The target is a protein-tyrosine-phosphatase from *Klebsiella pneumoniae*, an enzyme that removes phosphate from tyrosine residues; the chain shown may be one domain of it.

Target: MFESILVVCTGNICRSPIGERYMRSVLPNKKIDSAGTGALIDHEADAQAKKIAKMNGLSLEGHLGRQLTPAMARQYDLILVMERIHLEQIGRIAPEVRGKTMLFGHWLNQKDIPDPYKKSDEAFAEVYKLIHQAGQQWLNKLGK

The binder is a nanobody, a single antibody domain of 112 residues.

Starting binder: EVQLVESGGGLVQAGGSLRLSCVASGIALNDNLNAWYRQPPGNERDWVATIFPGMPSYADSVKGRFTVSRDNAKNTLYLQMNSLEPEDTATYYCWDDYYDIWGQGTLVTVSS

Computed backbone of the complex, before any changes:
Amino acid sequence: MFESILVVCTGNICRSPIGERYMRSVLPNKKIDSAGTGALIDHEADAQAKKIAKMNGLSLEGHLGRQLTPAMARQYDLILVMERIHLEQIGRIAPEVRGKTMLFGHWLNQKDIPDPYKKSDEAFAEVYKLIHQAGQQWLNKLGK
Amino acid sequence: EVQLVESGGGLVQAGGSLRLSCVASGIALNDNLNAWYRQPPGNERDWVATIFPGMPSYADSVKGRFTVSRDNAKNTLYLQMNSLEPEDTATYYCWDDYYDIWGQGTLVTVSS
Repeated sequence: MFESILVVCTGNICRSPIGERYMRSVLPNKKIDSAGTGALIDHEADAQAKKIAKMNGLSLEGHLGRQLTPAMARQYDLILVMERIHLEQIGRIAPEVRGKTMLFGHWLNQKDIPDPYKKSDEAFAEVYKLIHQAGQQWLNKLGK
Repeated sequence: EVQLVESGGGLVQAGGSLRLSCVASGIALNDNLNAWYRQPPGNERDWVATIFPGMPSYADSVKGRFTVSRDNAKNTLYLQMNSLEPEDTATYYCWDDYYDIWGQGTLVTVSS
């Protein structure tokens, strides 16, 4: 039974805030948070990320970046990461949680969700689309 | 008393097979996330395989050779290990995510 989910990317300002807020919107009874492997601590979500999320009815307001630690990771039942590199990073930092760490894009043929940071609005739109599609698949697996 | 107990380890020649069992007592495995880890002699504990509702997952080093499964009626987690290599030599541990508990481990030795 999965009652808590941590969504992880590198900076915790572009991808994982979108994943966190989407998953929280569709699984409102679960604890859903985000963090970064190299976080921009206490930064708001990226302006382009906020823009694309808002255009799709999702607010990233109130988000502040936070650094992933082993102690934090142990508090969640499931950890969903944006890319394979994040799986490797978690396996080194906190090997005890690797067994509960999976790609956010696992159900999209194990697809990495690429980093849109400092790229075009179109890149952010594609990343939002991937996060939304992957999140719908996770809802199907976890929402029952 | 809540515990996980691994069994099925032993000495096997390279290319051989073993099936490990992890019997849970005091808890139900049900739809929990369960995993197998291993600790090679003198090394850190490494993730091997995870099972949760819908899909198992595997470390790259064991993909295609190992299969994780669970029998909820027997409250038992399994690891089928085929095409064993000397590098698979380790103490194998089962783990339950929900209760955050480990078994005591079972030693697998693969001789060349």

Nothing here was made or tested in a laboratory: structures and binding effects alike are predicted. Numbering runs sequentially along each chain, not by antibody convention.

The modelled site is a mixed surface. The target offers greasy and aromatic side chains (Phe2, Met102, Trp107, Trp138), a charged pair (Asp77 and Lys100), and a turn around Glu96, Arg98 and Gly99 whose backbone can accept or donate hydrogen bonds. Four binder regions meet it. From the framework, Tyr37 hydrogen-bonds to the backbone of Glu96 and Gly99, and Trp47 lies against Arg98 and Gly99. In CDR1, Leu33 rests on Phe2 and Lys100. In CDR2, Thr50 hydrogen-bonds to the backbone of Gly99, Phe52 fills the space among Phe2, Met102, Trp107 and Trp138, and Met55 covers Trp107. In CDR3, Trp95 lies on Lys100, while Asp97 forms a salt bridge with Lys100 but also sits close to Asp77, a like charge. This starting binder is the first template.

### Step 1: positions 52 and 57

Versus the template, Phe52→Tyr + Ser57→Thr is predicted to bind about equally well, so the template stays. Tyr52 keeps Phe2 and Trp107 but loses Met102 and Trp138. Thr57 only grazes His106, where Ser57 has no steady contact. Tyrosine remains aromatic, which may be why the loss of neighbors costs little.

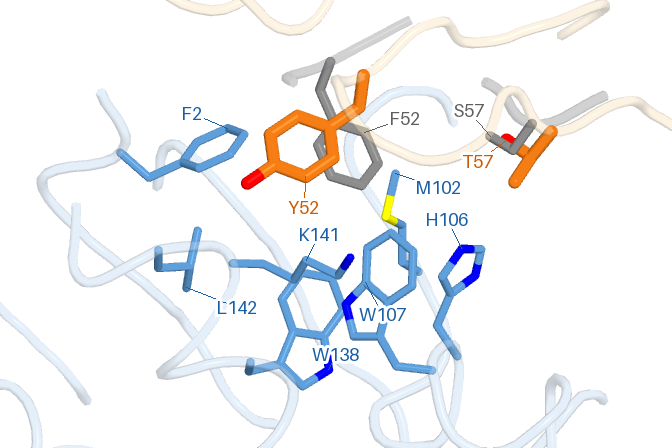
Phe52→Tyr + Ser57→Thr, with old side chains gray, new ones orange, and the target's Phe2, Met102, His106, Trp107 and Trp138 among the residues in blue. These views use one predicted model apiece and draw its polar contacts as dashes; the text counts only contacts that most of the models share.

### Step 2: positions 35 and 98

Swap in Ala35→Ile + Tyr98→Phe and the binder ends up, by prediction, a weaker one; the template is kept. Ala35, in CDR1, has no steady target contact, and Tyr98, in CDR3, makes only a light touch on Met1. The variant's pose is too uncertain to read new contacts. Isoleucine is bulkier than alanine and may disturb the loop, but the contacts do not settle the matter.

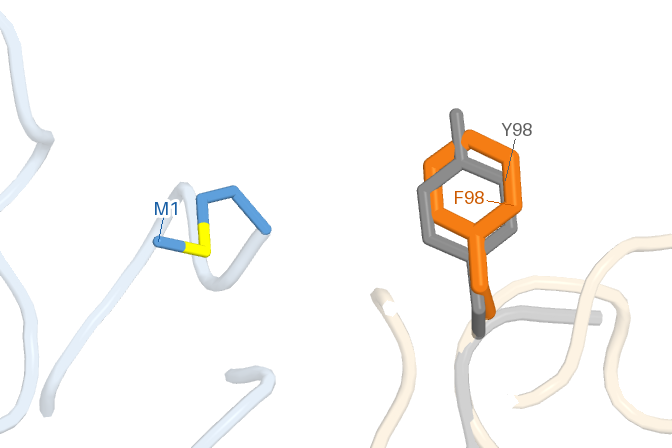
Tyr98→Phe beside the target's Met1.

### Step 3: positions 50 and 97

For Thr50→Val + Asp97→Ser, the predicted affinity goes down, and the template does not change. Thr50 gives a side-chain hydrogen bond to the backbone of Gly99; Asp97 gives the salt bridge to Lys100. Valine cannot form that hydrogen bond and serine carries no charge, so both attractions are probably lost, though the variant's own pose is unreliable. The two effects cannot be separated.

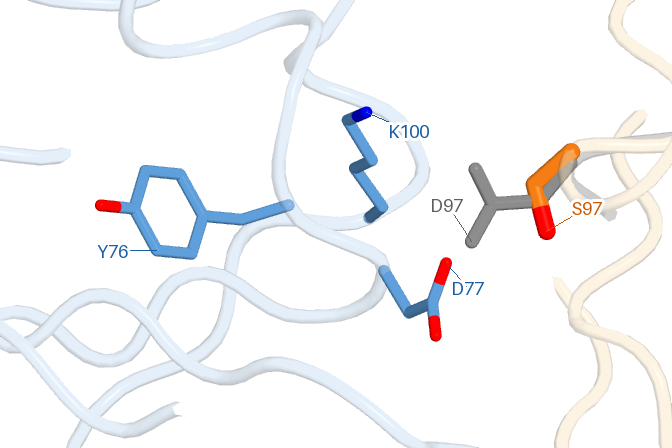
Asp97→Ser, laid onto the earlier design's pose, near the target's Tyr76, Asp77 and Lys100.

### Step 4: positions 33 and 50

The binder is changed by Leu33→Ile + Thr50→Val. What follows for predicted binding is impairment, and the template carries on. Leu33 rests on Phe2 and Lys100, and isoleucine is just as greasy but differently shaped. Thr50→Val again removes the hydroxyl that reaches Gly99, the likelier source of harm, although the model gives no trustworthy view of the new interface.

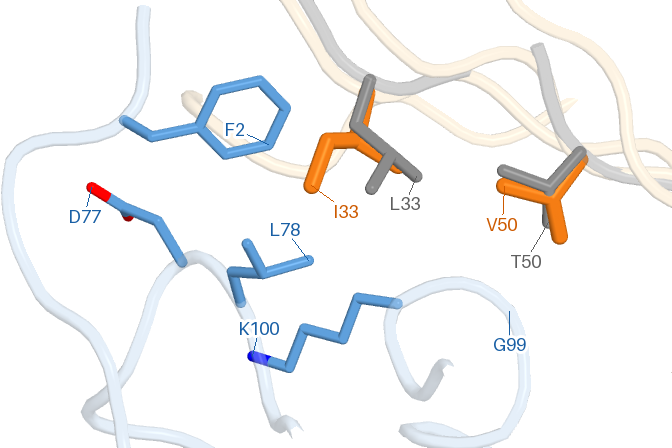
Leu33→Ile + Thr50→Val, laid onto the earlier design's pose, near the target's Phe2, Gly99 and Lys100.

### Step 5: positions 52 and 55

With Phe52→Leu + Met55→Tyr, the binder is expected to bind less tightly, and the template remains. Phe52 sits among Phe2, Met102, Trp107 and Trp138, while Met55 covers Trp107. Leucine is smaller than phenylalanine and not aromatic, so it probably fills this pocket less well. What Tyr55 does is unclear, since the new pose cannot be relied on.

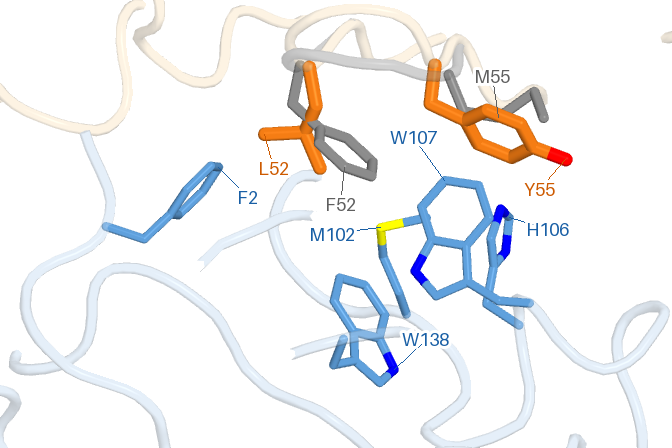
Phe52→Leu + Met55→Tyr, laid onto the earlier design's pose, near the target's Phe2, Met102, Trp107 and Trp138.

### Step 6: positions 33 and 97

Versus the template, Leu33→Ser + Asp97→Glu is predicted to bind worse, and it is set aside. Serine is small and polar where Leu33 presents a greasy face to Phe2. Glutamate keeps the negative charge of Asp97 on a longer side chain, so the nearby Asp77 may still repel it. No dependable pose shows which replacement matters more.

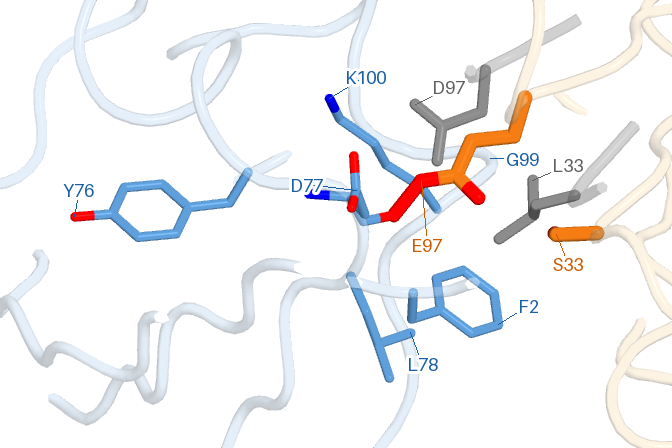
Leu33→Ser + Asp97→Glu near the target's Phe2, Asp77 and Lys100.

### Step 7: positions 33 and 50

Swap in Leu33→Lys + Thr50→Ile and the binder ends up weaker in the prediction; the template holds. Lys33 would bring a positive charge to a spot beside the target's Lys100, and Ile50, like valine, cannot hydrogen-bond to Gly99. Either could plausibly do the damage, but the modelled contacts are too doubtful to confirm it.

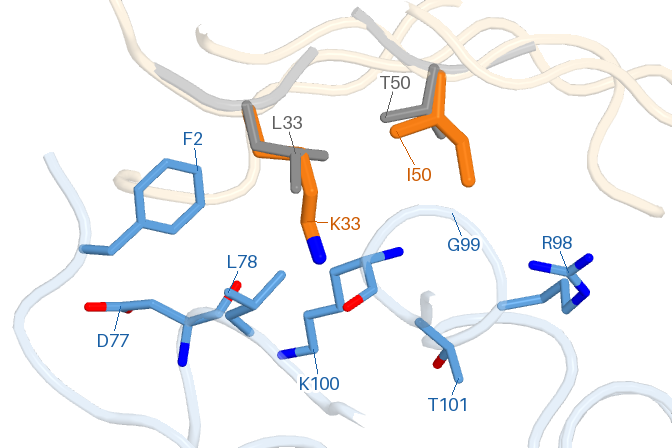
Leu33→Lys + Thr50→Ile, laid onto the earlier design's pose, near the target's Phe2, Arg98, Gly99 and Lys100.

### Step 8: positions 31 and 50

For Asp31→Glu + Thr50→Val, the predicted affinity is down, and the template is unchanged. Asp31, in CDR1, makes only slight contact with Met1, and glutamate preserves its charge. The loss of Thr50's hydrogen bond to Gly99 is therefore the more natural suspect, though this pair does not isolate it and the new pose is uncertain.

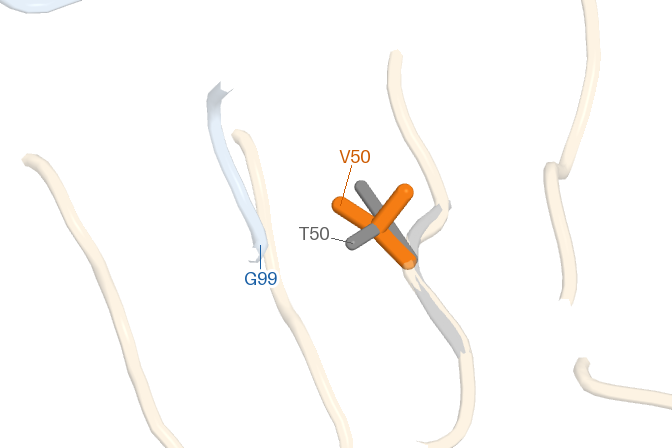
Thr50→Val, laid onto the earlier design's pose, beside the target's Gly99.

### Step 9: positions 33 and 98

The binder is changed by Leu33→Gln + Tyr98→Asn. What follows for binding is a predicted impairment, so the template stands. Glutamine is polar where Leu33 lies on Phe2, and that mismatch may weaken the packing. Tyr98 has little to lose beyond its light touch on Met1. The variant's contacts cannot be read with confidence.

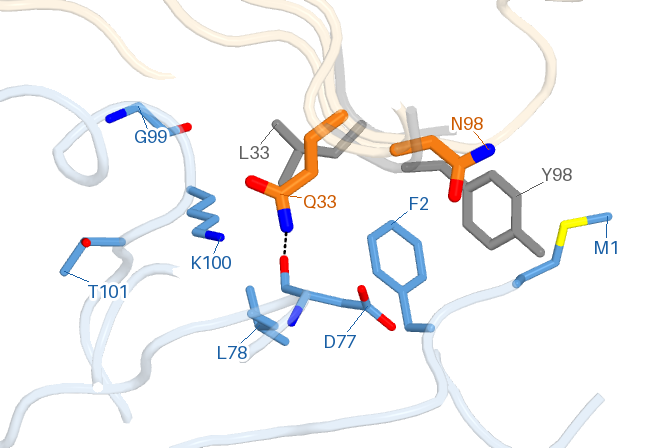
Leu33→Gln + Tyr98→Asn near the target's Met1, Phe2 and Lys100.

### Step 10: positions 57 and 98

With Ser57→Gln + Tyr98→Lys, the binder is expected to bind more tightly, and this variant becomes the new template. Gln57, longer than serine, now lightly touches Met102 and His106. Lys98 gives up the faint contact with Met1 and finds no steady one in its place. The new contacts are slim, so they explain the gain only in part, and the pair does not show which replacement brings it.

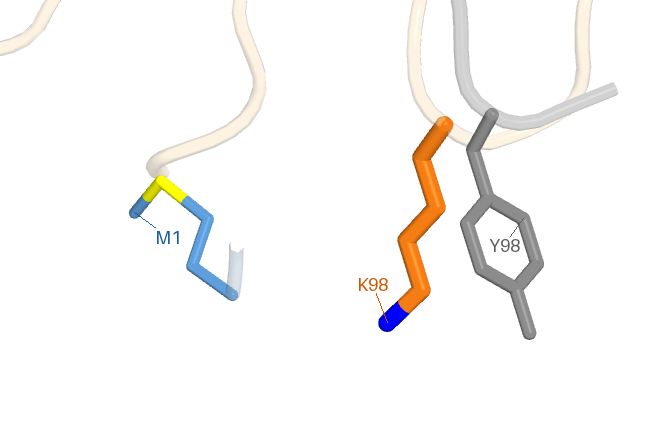
Tyr98→Lys beside the target's Met1.

### Step 11: positions 31 and 33

Versus the template, Asp31→Phe + Leu33→Ile is predicted to bind far worse, and the template stays. Asp31 barely meets Met1, while Leu33 covers Phe2 and Lys100. Phe31 swaps a small charged side chain for a large greasy one, which may unsettle CDR1. With no reliable pose, that remains a guess.

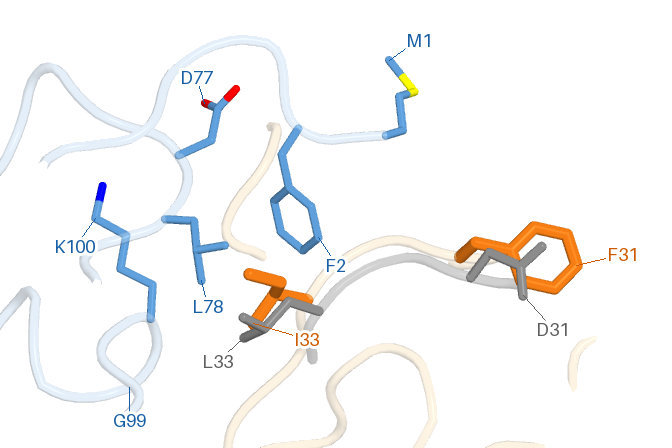
Asp31→Phe + Leu33→Ile near the target's Met1, Phe2 and Lys100.

### Step 12: positions 33 and 57

Swap in Leu33→Phe + Gln57→Lys and the binder ends up, by prediction, much weaker; the template is retained. Phe33 keeps Phe2 and Lys100 and adds Leu78 and Met102. Lys57 gains a hydrogen bond to the backbone of Thr101, but its positive charge lies close to that of Arg98. This repulsion may be part of the cost; the added contacts evidently do not make up for it.

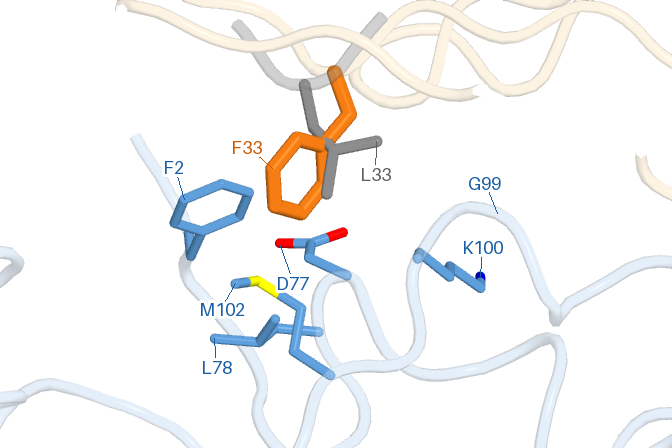
Leu33→Phe near the target's Phe2, Leu78, Lys100 and Met102.

### Step 13: positions 53 and 55

For Pro53→Tyr + Met55→His, the predicted affinity is sharply down, and the template does not move. Pro53 has no steady target contact; Met55, in this template, lies against both His106 and Trp107. Histidine is more polar than methionine and probably suits that greasy contact less well. The new pose is too unsure to say what Tyr53 does.

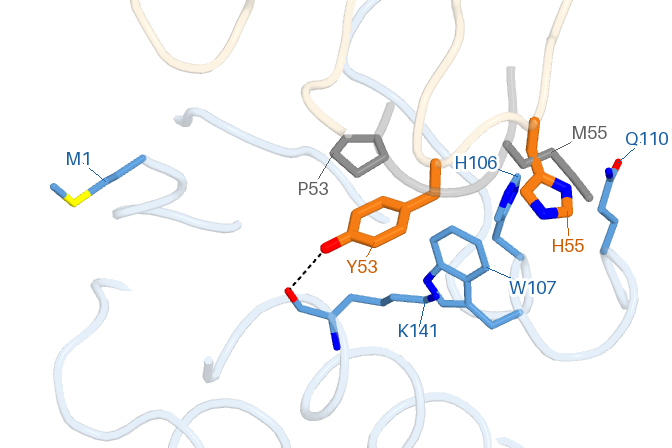
Pro53→Tyr + Met55→His near the target's Met1, His106, Trp107 and Lys141.

### Step 14: positions 52 and 97

The binder is changed by Phe52→Trp + Asp97→Leu. What follows for predicted binding is severe impairment, and the template is kept. Trp52 is aromatic but larger than phenylalanine, perhaps too large for the space among Phe2, Met102, Trp107 and Trp138. Leu97 cannot answer the charges of Asp77 and Lys100. The shares of the two are unknown, and the pose is unreliable.

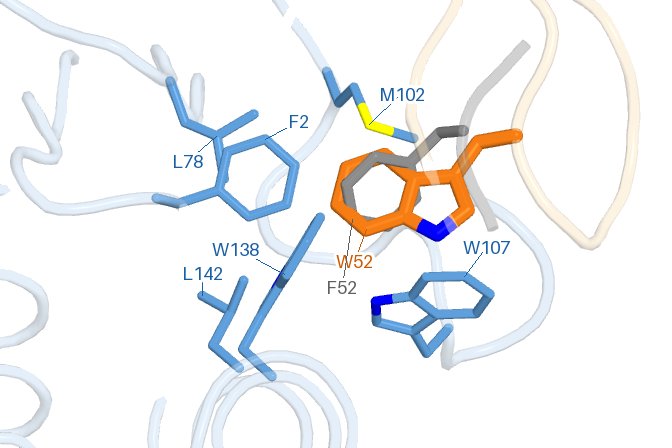
Phe52→Trp near the target's Phe2, Met102, Trp107 and Trp138.

### Step 15: positions 53 and 97

With Pro53→Leu + Asp97→Asn, the binder is expected to bind far more tightly, and it becomes the new template. Leu53 now packs against Met1 and Phe2, where Pro53 has no steady contact. Asn97 stays on Lys100 and hydrogen-bonds through its side chain to the backbone of Asp77. Nearby, Phe52 gains Leu78 while Met55 lets go of His106. Added greasy contact and the removal of a like charge beside Asp77 both plausibly help, in shares the pair leaves open.

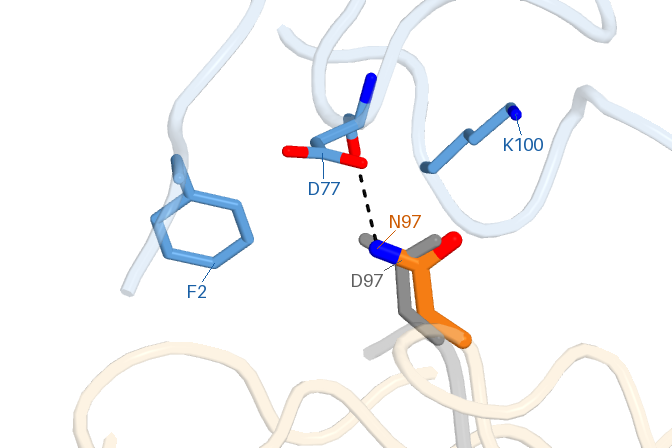
Asp97→Asn near the target's Phe2, Asp77 and Lys100.

### Step 16: positions 33 and 54

Versus the template, Leu33→Ile + Gly54→Glu is predicted to bind worse, so the template remains. Ile33 keeps Phe2 and Lys100 and adds Met102, while Glu54, like Gly54, has no steady contact. Around them, Leu53 moves off Met1 and Phe2 onto Trp107 and Lys141, and Phe52 loses Leu78. This rearrangement may account for the loss, whichever replacement sets it off.

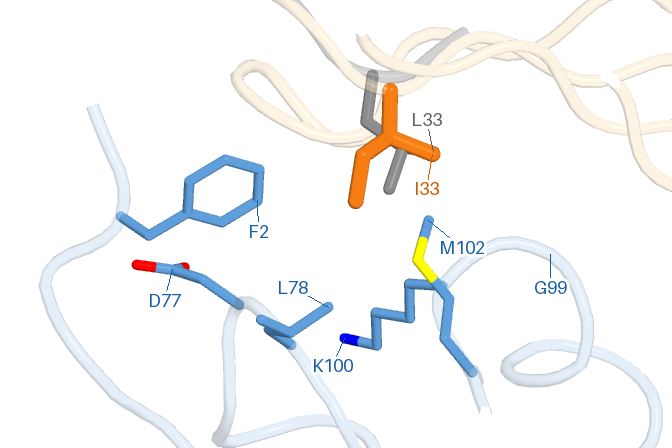
Leu33→Ile near the target's Phe2, Leu78, Lys100 and Met102.

### The resulting binder

The best design is the one from Step 15, which differs from the start by Pro53→Leu, Ser57→Gln, Asp97→Asn and Tyr98→Lys. Its predicted binding is far better than the starting binder's, and its modelled interface carries moderate confidence.

Final binder: EVQLVESGGGLVQAGGSLRLSCVASGIALNDNLNAWYRQPPGNERDWVATIFLGMPQYADSVKGRFTVSRDNAKNTLYLQMNSLEPEDTATYYCWDNKYDIWGQGTLVTVSS

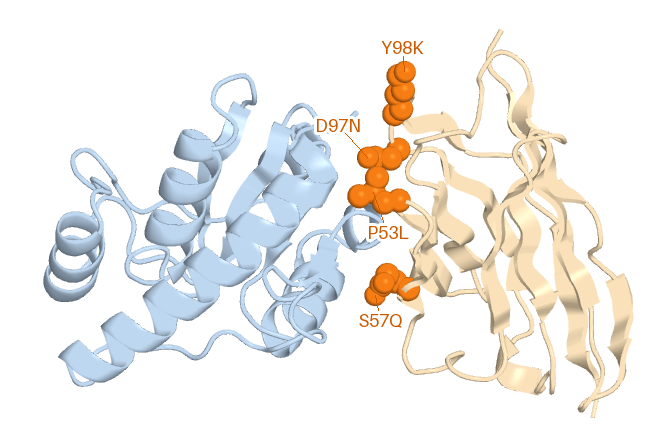
The whole final complex, target pale blue and binder pale orange, with the side chains that differ from the start as orange spheres.

### What this target wants from a binder

The predictions favor a greasy CDR2 surface, framed by a few well-placed polar groups. Position 52 wants an aromatic side chain of moderate size: phenylalanine serves, tyrosine comes out level in company, and the pairs containing leucine or tryptophan lose. Leucine at 53 reaches Met1 and Phe2 in the best design, while methionine at 55 suits Trp107.

Position 50 wants threonine, whose side chain bonds to the backbone of Gly99; every pair that puts valine or isoleucine there is predicted to weaken binding. Position 33 favors leucine. Isoleucine, phenylalanine, serine, glutamine and lysine all appear in losing pairs, though never alone.

At 97, beside both Asp77 and Lys100, asparagine is favored: polar, uncharged and able to hydrogen-bond. Serine, glutamate and leucine there all belong to losing pairs. At 57, glutamine is favored over lysine, which comes close to Arg98. Lysine at 98 belongs to the best design, but its contacts do not explain why.

Tyr37, Trp47 and Trp95 are never replaced, so their contacts alone recommend keeping them. The main things to avoid are a lost hydrogen bond at Gly99, a like charge beside Asp77 or Arg98, and a poor fit in the aromatic pocket. Since every step changes two residues, these lessons describe what the predictions favor, not the proven effect of any single side chain.